Nanobody design against a Thermodesulfobacteriota phosphocarrier protein

The target was a phosphocarrier protein from Thermodesulfobacteriota. The site was a mostly helical surface formed by two stretches of its chain, and the binder was a nanobody (VHH).

Target sequence: MGLTALTDQVTEIEQEFVVPNKLGFHARVAAQIVKTASRFRSDVRLIKDETSVNGKSILDVLSLECPQGTTVKVITRGDDAEDALKAVAELFQSKFGES

Starting nanobody: EVQLVESGGGLVQPGGSLRLSCAASGSIFSFNVMAWYRQAPGKGRELVAGITTDGNTIYADSVKGRFTISRDNAKNTLYLQMNSLRPEDTAVYYCAFLGIDLDGDNDKEYWGQGTLVTVSS

Folding the sequences together gives this model.
Amino acid sequence: MGLTALTDQVTEIEQEFVVPNKLGFHARVAAQIVKTASRFRSDVRLIKDETSVNGKSILDVLSLECPQGTTVKVITRGDDAEDALKAVAELFQSKFGES
Amino acid sequence: EVQLVESGGGLVQPGGSLRLSCAASGSIFSFNVMAWYRQAPGKGRELVAGITTDGNTIYADSVKGRFTISRDNAKNTLYLQMNSLRPEDTAVYYCAFLGIDLDGDNDKEYWGQGTLVTVSS
């Protein structure tokens, strides 16, 4: 009987990013993060120092004070955690579309 | 065009109360987040409290239990009731009305000019 093979099949991965854009996590950036994270079933958490917020909550993301140069850890957990993390990583890599 | 005007700031003793108001004027716009921020001298701006059109709220840990955010949709007015004020609450308080366009890129943000709150004996 294979019941003893039940495992926690929840993927949890994380990556740190440096906030790349001059204005940091202002309202437009918070919106991009929420829009991107909300496309995925996985939980998305943003962590700065000891503060952890829900990346799908606009109020939570707005509350996270992240000027340029801040290190933010992104943790994704769920069936599509890798895709979610990749999508969020692309926001940081593109400087949230801010030149 | 939307204009935001804060009022209700002033000088108050520790333990006192103030009620901030933020009135929005101009054409109706689609916005779904309203918030109070504050900036103390020499510090960055921080979120104090926020509210969504659905009524969800969030508060900075430093103000939980002392501050209450509320809104009056009929008057397009956002409020912040501040009780049990402490010297560390001294800051310029700004209101913000945010239109977050989840289906596109037409996000909008509007800010007031700020109202000073000074908590001192």

The site lay within target residues 27 to 38 and 58 to 65. Numbering ran sequentially along each chain, without an antibody scheme. All structures and effects on binding were computed, so they are presumably reasonable estimates, but none was measured. Each round made changes to the best design so far.

Round 1. G50E+T52R put two charges into CDR2, where Gly50 had grazed the target's Leu59 and Thr52 had rested against it. The variant's predicted affinity for the target decreased sharply, and the starting design was kept. The variant could not be placed confidently on the target, perhaps because long, charged side chains crowded the nonpolar leucine.

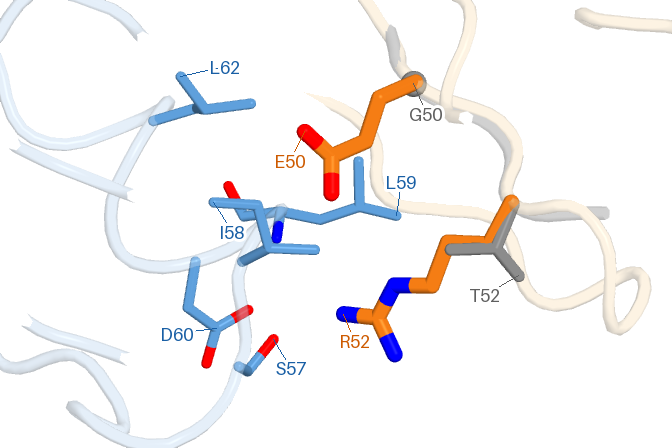
G50E+T52R laid onto the earlier design's pose, with old side chains gray, new ones orange, and target residues Ser57, Ile58, Leu59, Asp60 and Leu62 blue. Only one of the repeated predictions is pictured each time, with dashes for its possible hydrogen bonds; a bond that most other predictions lack is treated as absent in the text.

Round 2. G50L+D105N replaced the same glycine along with Asp105 in CDR3, which had brushed the target's Lys35. In terms of predicted binding, this was a large step backward, and it was dropped. Again no reliable pose emerged. Position 50 may have lacked room for a large side chain, charged or nonpolar, although neither round changed it alone.

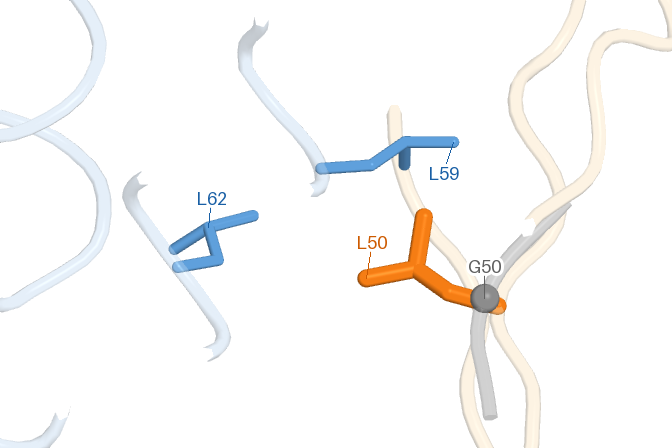
G50L beside target Leu59 and Leu62.

Round 3. T52D+L102I changed Thr52, which lay against the target's Leu59, and Leu102 in CDR3, which lay against its Lys35. After these changes, the predicted affinity was higher, and both were carried forward. Asp52 still met Leu59, while Ile102 only skimmed target Lys35 and Ser38. The binder's Val33 gained contact with Leu59, and its Leu47 left target Ser63. A closer fit around Leu59 may have accounted for the gain.

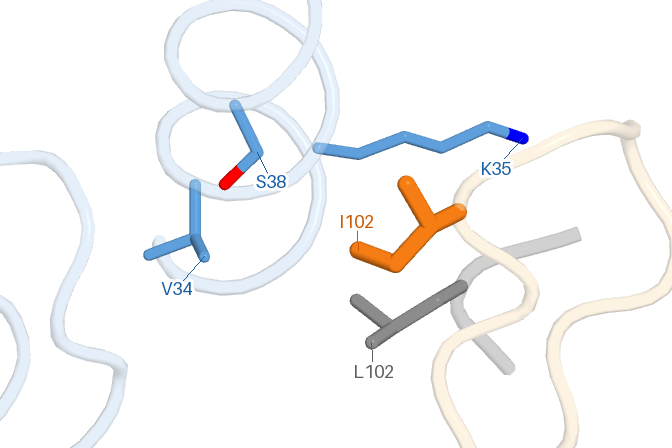
L102I with target Val34, Lys35 and Ser38.

Round 4. D103P+K108I replaced two charged CDR3 residues that had no lasting contact with the target. The variant's computed affinity was maintained, and the round 3 design stayed in place. Neither new residue engaged the target, which probably explained the tolerance.

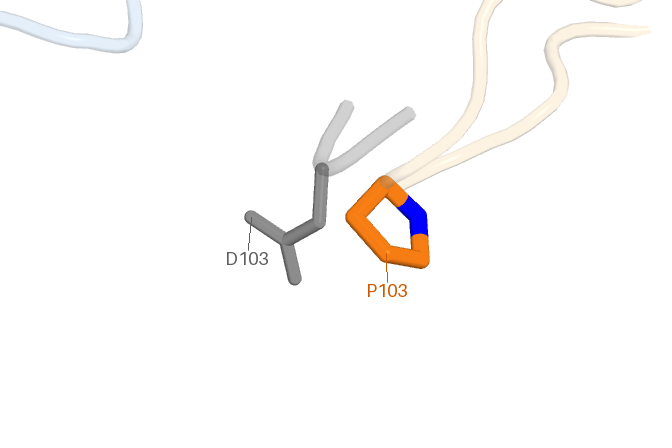
D103P, with no target residue near enough to draw.

Round 5. I58V+I102L shortened the binder's Ile58 in CDR2, which touched target Leu59 and Ser63, and restored leucine where Ile102 skimmed target Lys35 and Ser38. For modelled binding, this was neither a gain nor a loss, and it was not adopted. Val58 kept both partners, and Leu102 leaned on target Val34 and Lys35. The binder's Leu47 moved from target Leu62 to Ser63, and its Leu98 lost target Ala27, so gains and losses may have cancelled.

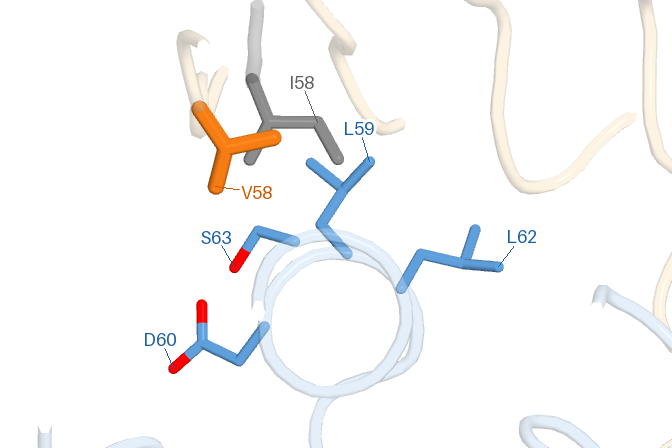
I58V with target Leu59, Asp60, Leu62 and Ser63.

Round 6. V33S+I102F put serine in CDR1, where Val33 sat against target Ile58 and Leu59, and a ring in place of Ile102, near target Lys35 and Ser38. Afterward the expected affinity was much lower, and the pair was discarded. No dependable placement was found. Serine may have removed useful nonpolar contact, or the ring may have been too bulky.

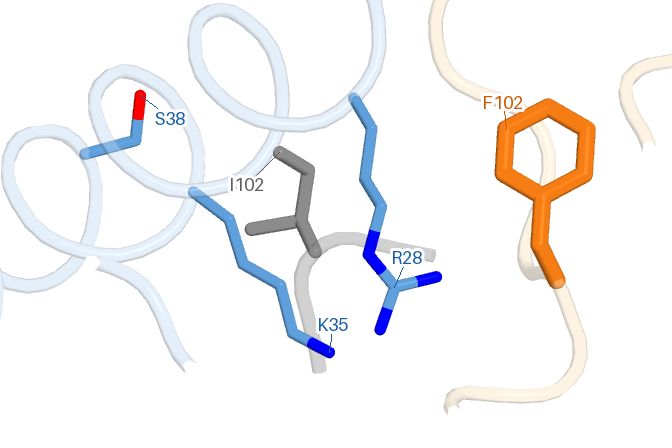
I102F laid onto the earlier design's pose, with target Arg28, Lys35 and Ser38.

Round 7. L98F+K108I changed two CDR3 residues: Leu98, which touched the target's Ala27, and Lys108, which had no steady partner. The variant's predicted affinity increased, making it the best design so far. Phe98 reached both Ala27 and Leu62 of the target, while Ile108 stayed clear. A larger ring spanning two nonpolar side chains was a plausible reason, though neither change was tested alone.

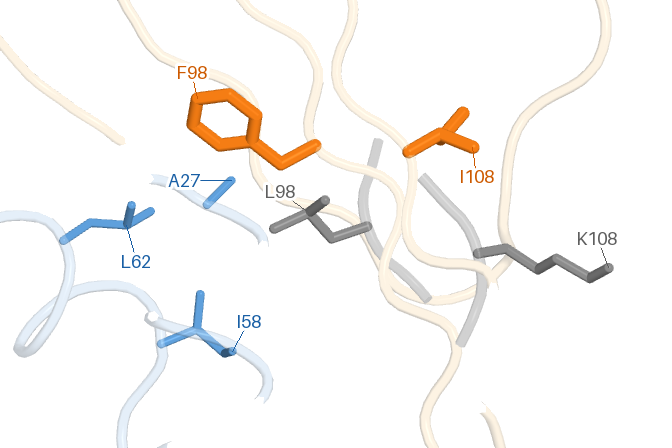
L98F+K108I with target Ala27, Ile58 and Leu62.

Round 8. N56G+D101S trimmed Asn56 in CDR2, which grazed the target's Leu59, and Asp101 in CDR3, whose backbone hydrogen-bonded to its Lys35. In terms of predicted binding, this was a step backward from the best design so far, which was retained. Both contacts survived, so they did not explain the loss.

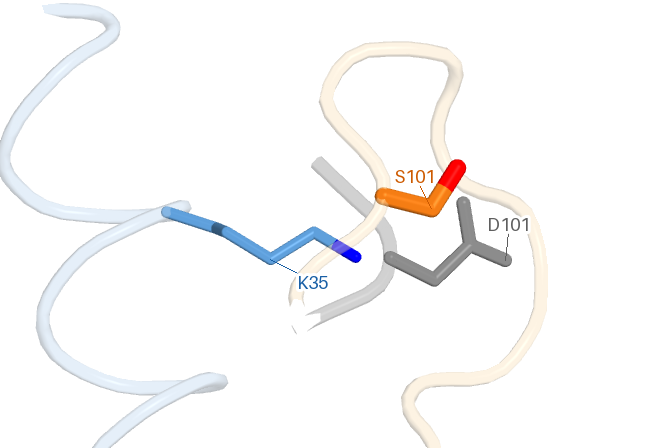
D101S beside target Lys35.

Round 9. F98Q+D101N put amides in place of Phe98, which spanned target Ala27 and Leu62, and Asp101, with its backbone bond to target Lys35. With these changes the computed affinity was lower, and they were dropped. Gln98 touched target Ala27 and Ala31 but not Leu62. Lys35 lost its bonds to the binder's backbone at 101 and 104 and its salt bridge to Asp107. New contacts from the binder's Asp107 and Glu109 to target Arg28 apparently did not compensate.

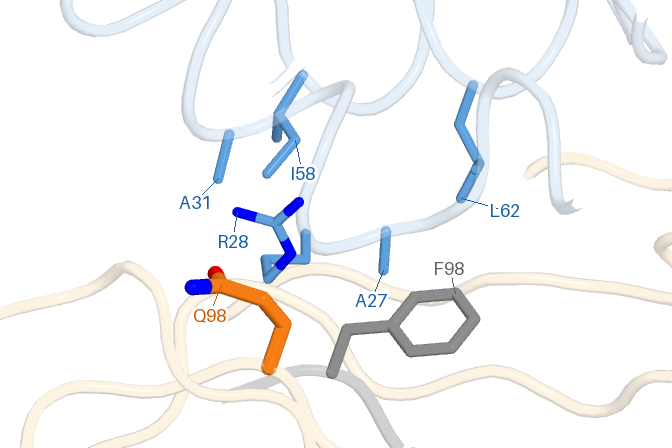
F98Q with target Ala27, Arg28, Ala31, Ile58 and Leu62.

Round 10. D52L+E109M made two acidic residues nonpolar: Asp52, against the target's Leu59, and Glu109 in CDR3, at the edge of its His26, Ala27 and Arg28. The variant's modelled affinity decreased greatly, and it was set aside. Its pose was too uncertain to assign contacts. Position 52 may have suited a short polar residue, such as threonine or aspartate, despite its nonpolar neighbour.

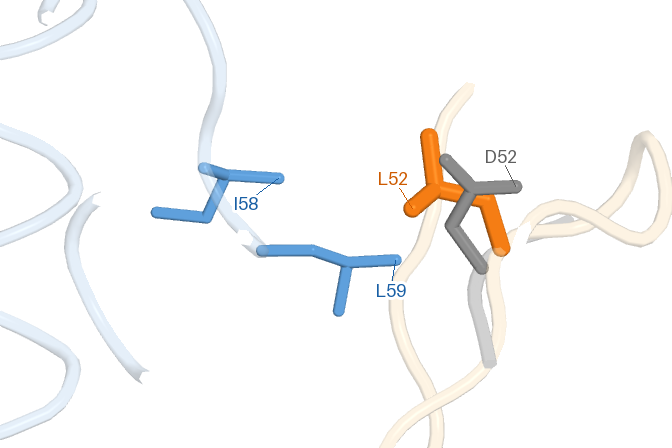
D52L beside target Ile58 and Leu59.

Round 11. G104F+E109D replaced Gly104 in CDR3, whose backbone bonded to target Lys35, and shortened Glu109, which brushed target residues 26 to 28. For predicted binding, this was a major setback, and neither change was kept. Phe104 preserved the bond, and Asp109 had no steady contact. So small a difference hardly explained the result, but the loop may have needed glycine's backbone freedom.

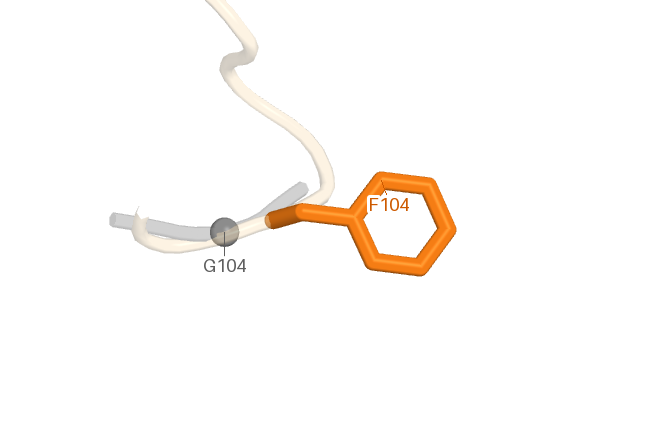
G104F, with no target residue close enough to show.

Round 12. D101I+E109S removed the charges of Asp101, a backbone partner of target Lys35, and Glu109, lightly touching target residues 26 to 28. After this pair, the expected affinity was lower, and the round 7 design remained. Ile101 only grazed Lys35, and Ser109 had no lasting partner. The lost hydrogen bond, or less negative charge near the target's Lys35 and Arg28, could have been responsible.

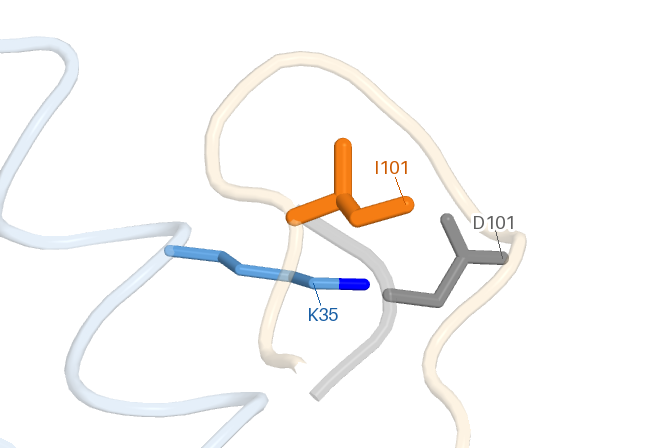
D101I beside target Lys35.

Round 13. N56W+E109Y placed aromatic rings at two marginal contacts, Asn56 by target Leu59 and Glu109 by target residues 26 to 28. The variant's predicted affinity held about level, and it was not adopted. Trp56 lay on Leu59 and hydrogen-bonded to target Asp60, while Tyr109 lay on target Ala27 and Arg28. However, the binder's Glu46 came near the target's Glu65, and their repulsion may have offset the added contact.

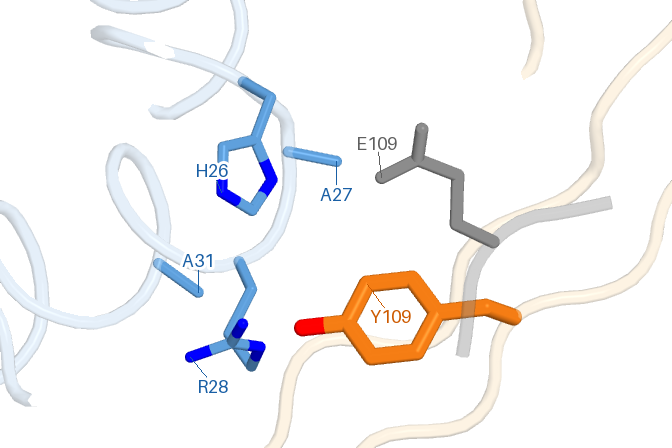
E109Y with target His26, Ala27, Arg28 and Ala31.

Round 14. V33L+G104E enlarged Val33, against target Ile58 and Leu59, and Gly104, bonded through its backbone to target Lys35. In terms of computed binding, this was a step backward, and it was discarded. Those contacts persisted, and the binder's Ile102 settled onto Lys35, leaving no obvious cause. As in round 11, losing glycine may have strained the loop.

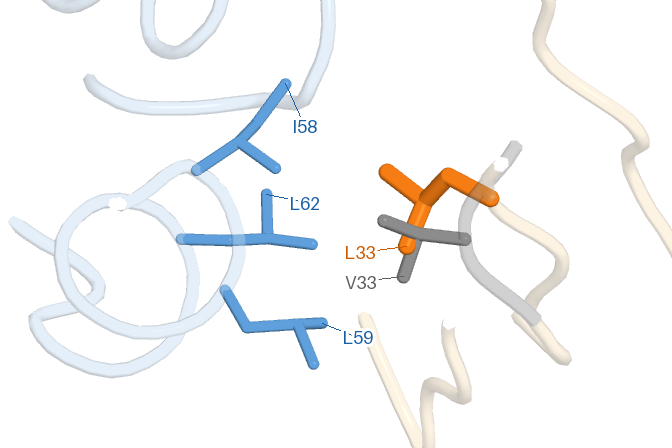
V33L with target Ile58, Leu59 and Leu62.

Round 15. I58V+D107F shortened the binder's Ile58, on target Leu59 and Ser63, and replaced Asp107 in CDR3, which formed a salt bridge with target Lys35. Afterward the predicted affinity was higher, and both changes were carried forward. Val58 kept its partners, Phe107 covered target Ala27, Arg28 and Ala31, and the binder's Asp105 took over the salt bridge. The ring probably suited the two alanines and arginine's hydrocarbon stem, although its effect was not isolated.

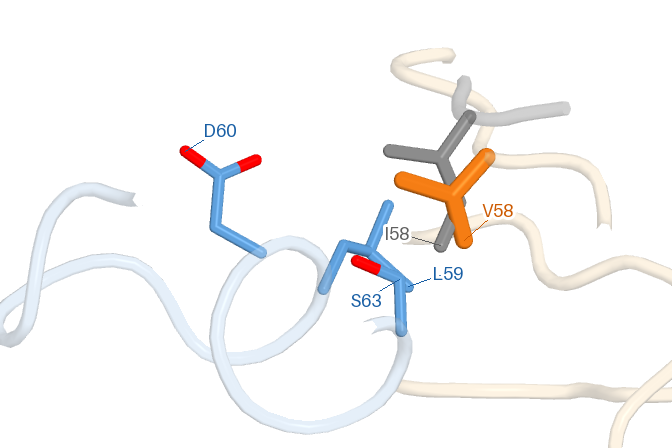
I58V with target Leu59, Asp60 and Ser63.

Round 16. V33I+F107Y slightly enlarged Val33, now touching target Ile58, and added a hydroxyl to Phe107, over target Ala27, Arg28 and Ala31. The variant's modelled affinity was maintained, so the round 15 design stayed. Ile33 also reached target Leu59, Tyr107 added a hydrogen bond to the backbone of Arg28, and the binder's Ile102 met target Ile58. The contacts did not show why these additions brought no gain.

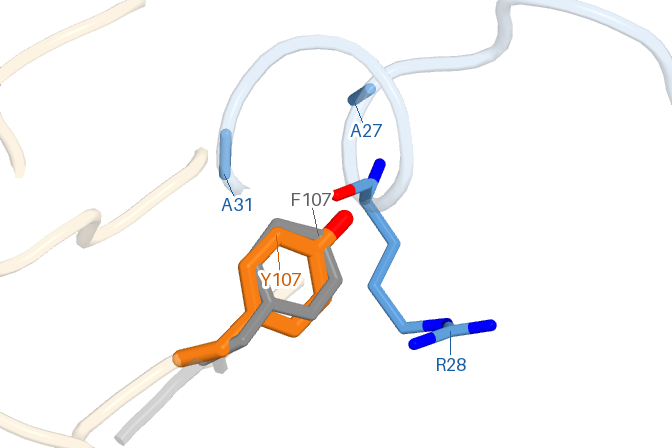
F107Y with target Ala27, Arg28 and Ala31.

Round 17. V33S+G104D put polar residues in place of Val33, on target Ile58, and Gly104, a backbone partner of target Lys35. In terms of predicted binding, this was a large step backward, and it was dropped. Ser33 touched target Leu59 instead of Ile58, and Asp104 lost Lys35. The binder's Leu47 and Asp52 also left target Glu65 and Leu59, respectively. These losses seemingly outweighed Phe98 regaining target Leu62 and Asp105 adding a backbone bond to Lys35.

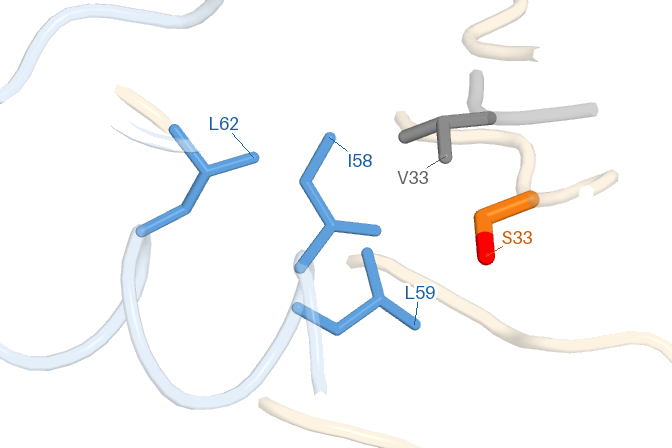
V33S with target Ile58, Leu59 and Leu62.

The best design overall came from round 15 and carried T52D+I58V+L98F+L102I+D107F+K108I. It was predicted to bind far better than the starting nanobody, with moderate confidence in the modelled interface.

Final nanobody: EVQLVESGGGLVQPGGSLRLSCAASGSIFSFNVMAWYRQAPGKGRELVAGIDTDGNTVYADSVKGRFTISRDNAKNTLYLQMNSLRPEDTAVYYCAFFGIDIDGDNFIEYWGQGTLVTVSS

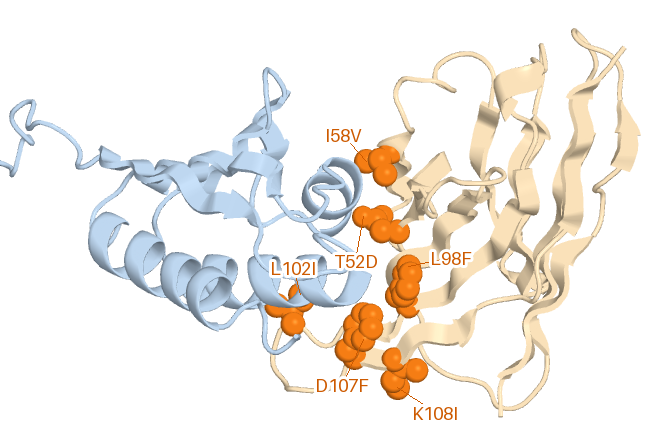
The final complex, with the target pale blue, the binder pale orange, and side chains that differ from the start as orange spheres.

The predictions favored nonpolar cover for the target's Ala27, Arg28 and Ala31. Aromatic rings suited binder positions 98 and 107, with tyrosine tolerated at 107, while the binder's Ile100 linked target Ala31 and Ile58. Around the target's Ile58 and Leu59, they favored valine or isoleucine at binder positions 33 and 58, a short polar residue at 52, and glycine at 50. The binder's framework Leu47 extended this surface over target Leu62, Ser63 and Glu65. For the target's Lys35, they favored a backbone hydrogen bond from Gly104 and an acidic partner, ultimately Asp105, with Asp101 also retained.

The predictions disfavored variants with large residues at binder positions 50 or 52, serine at 33, glutamine at 98, or any tested replacement of Asp101 or Gly104. Extra contacts did not reliably improve predicted binding. Because every change came in a pair, these preferences for single positions remained inferences.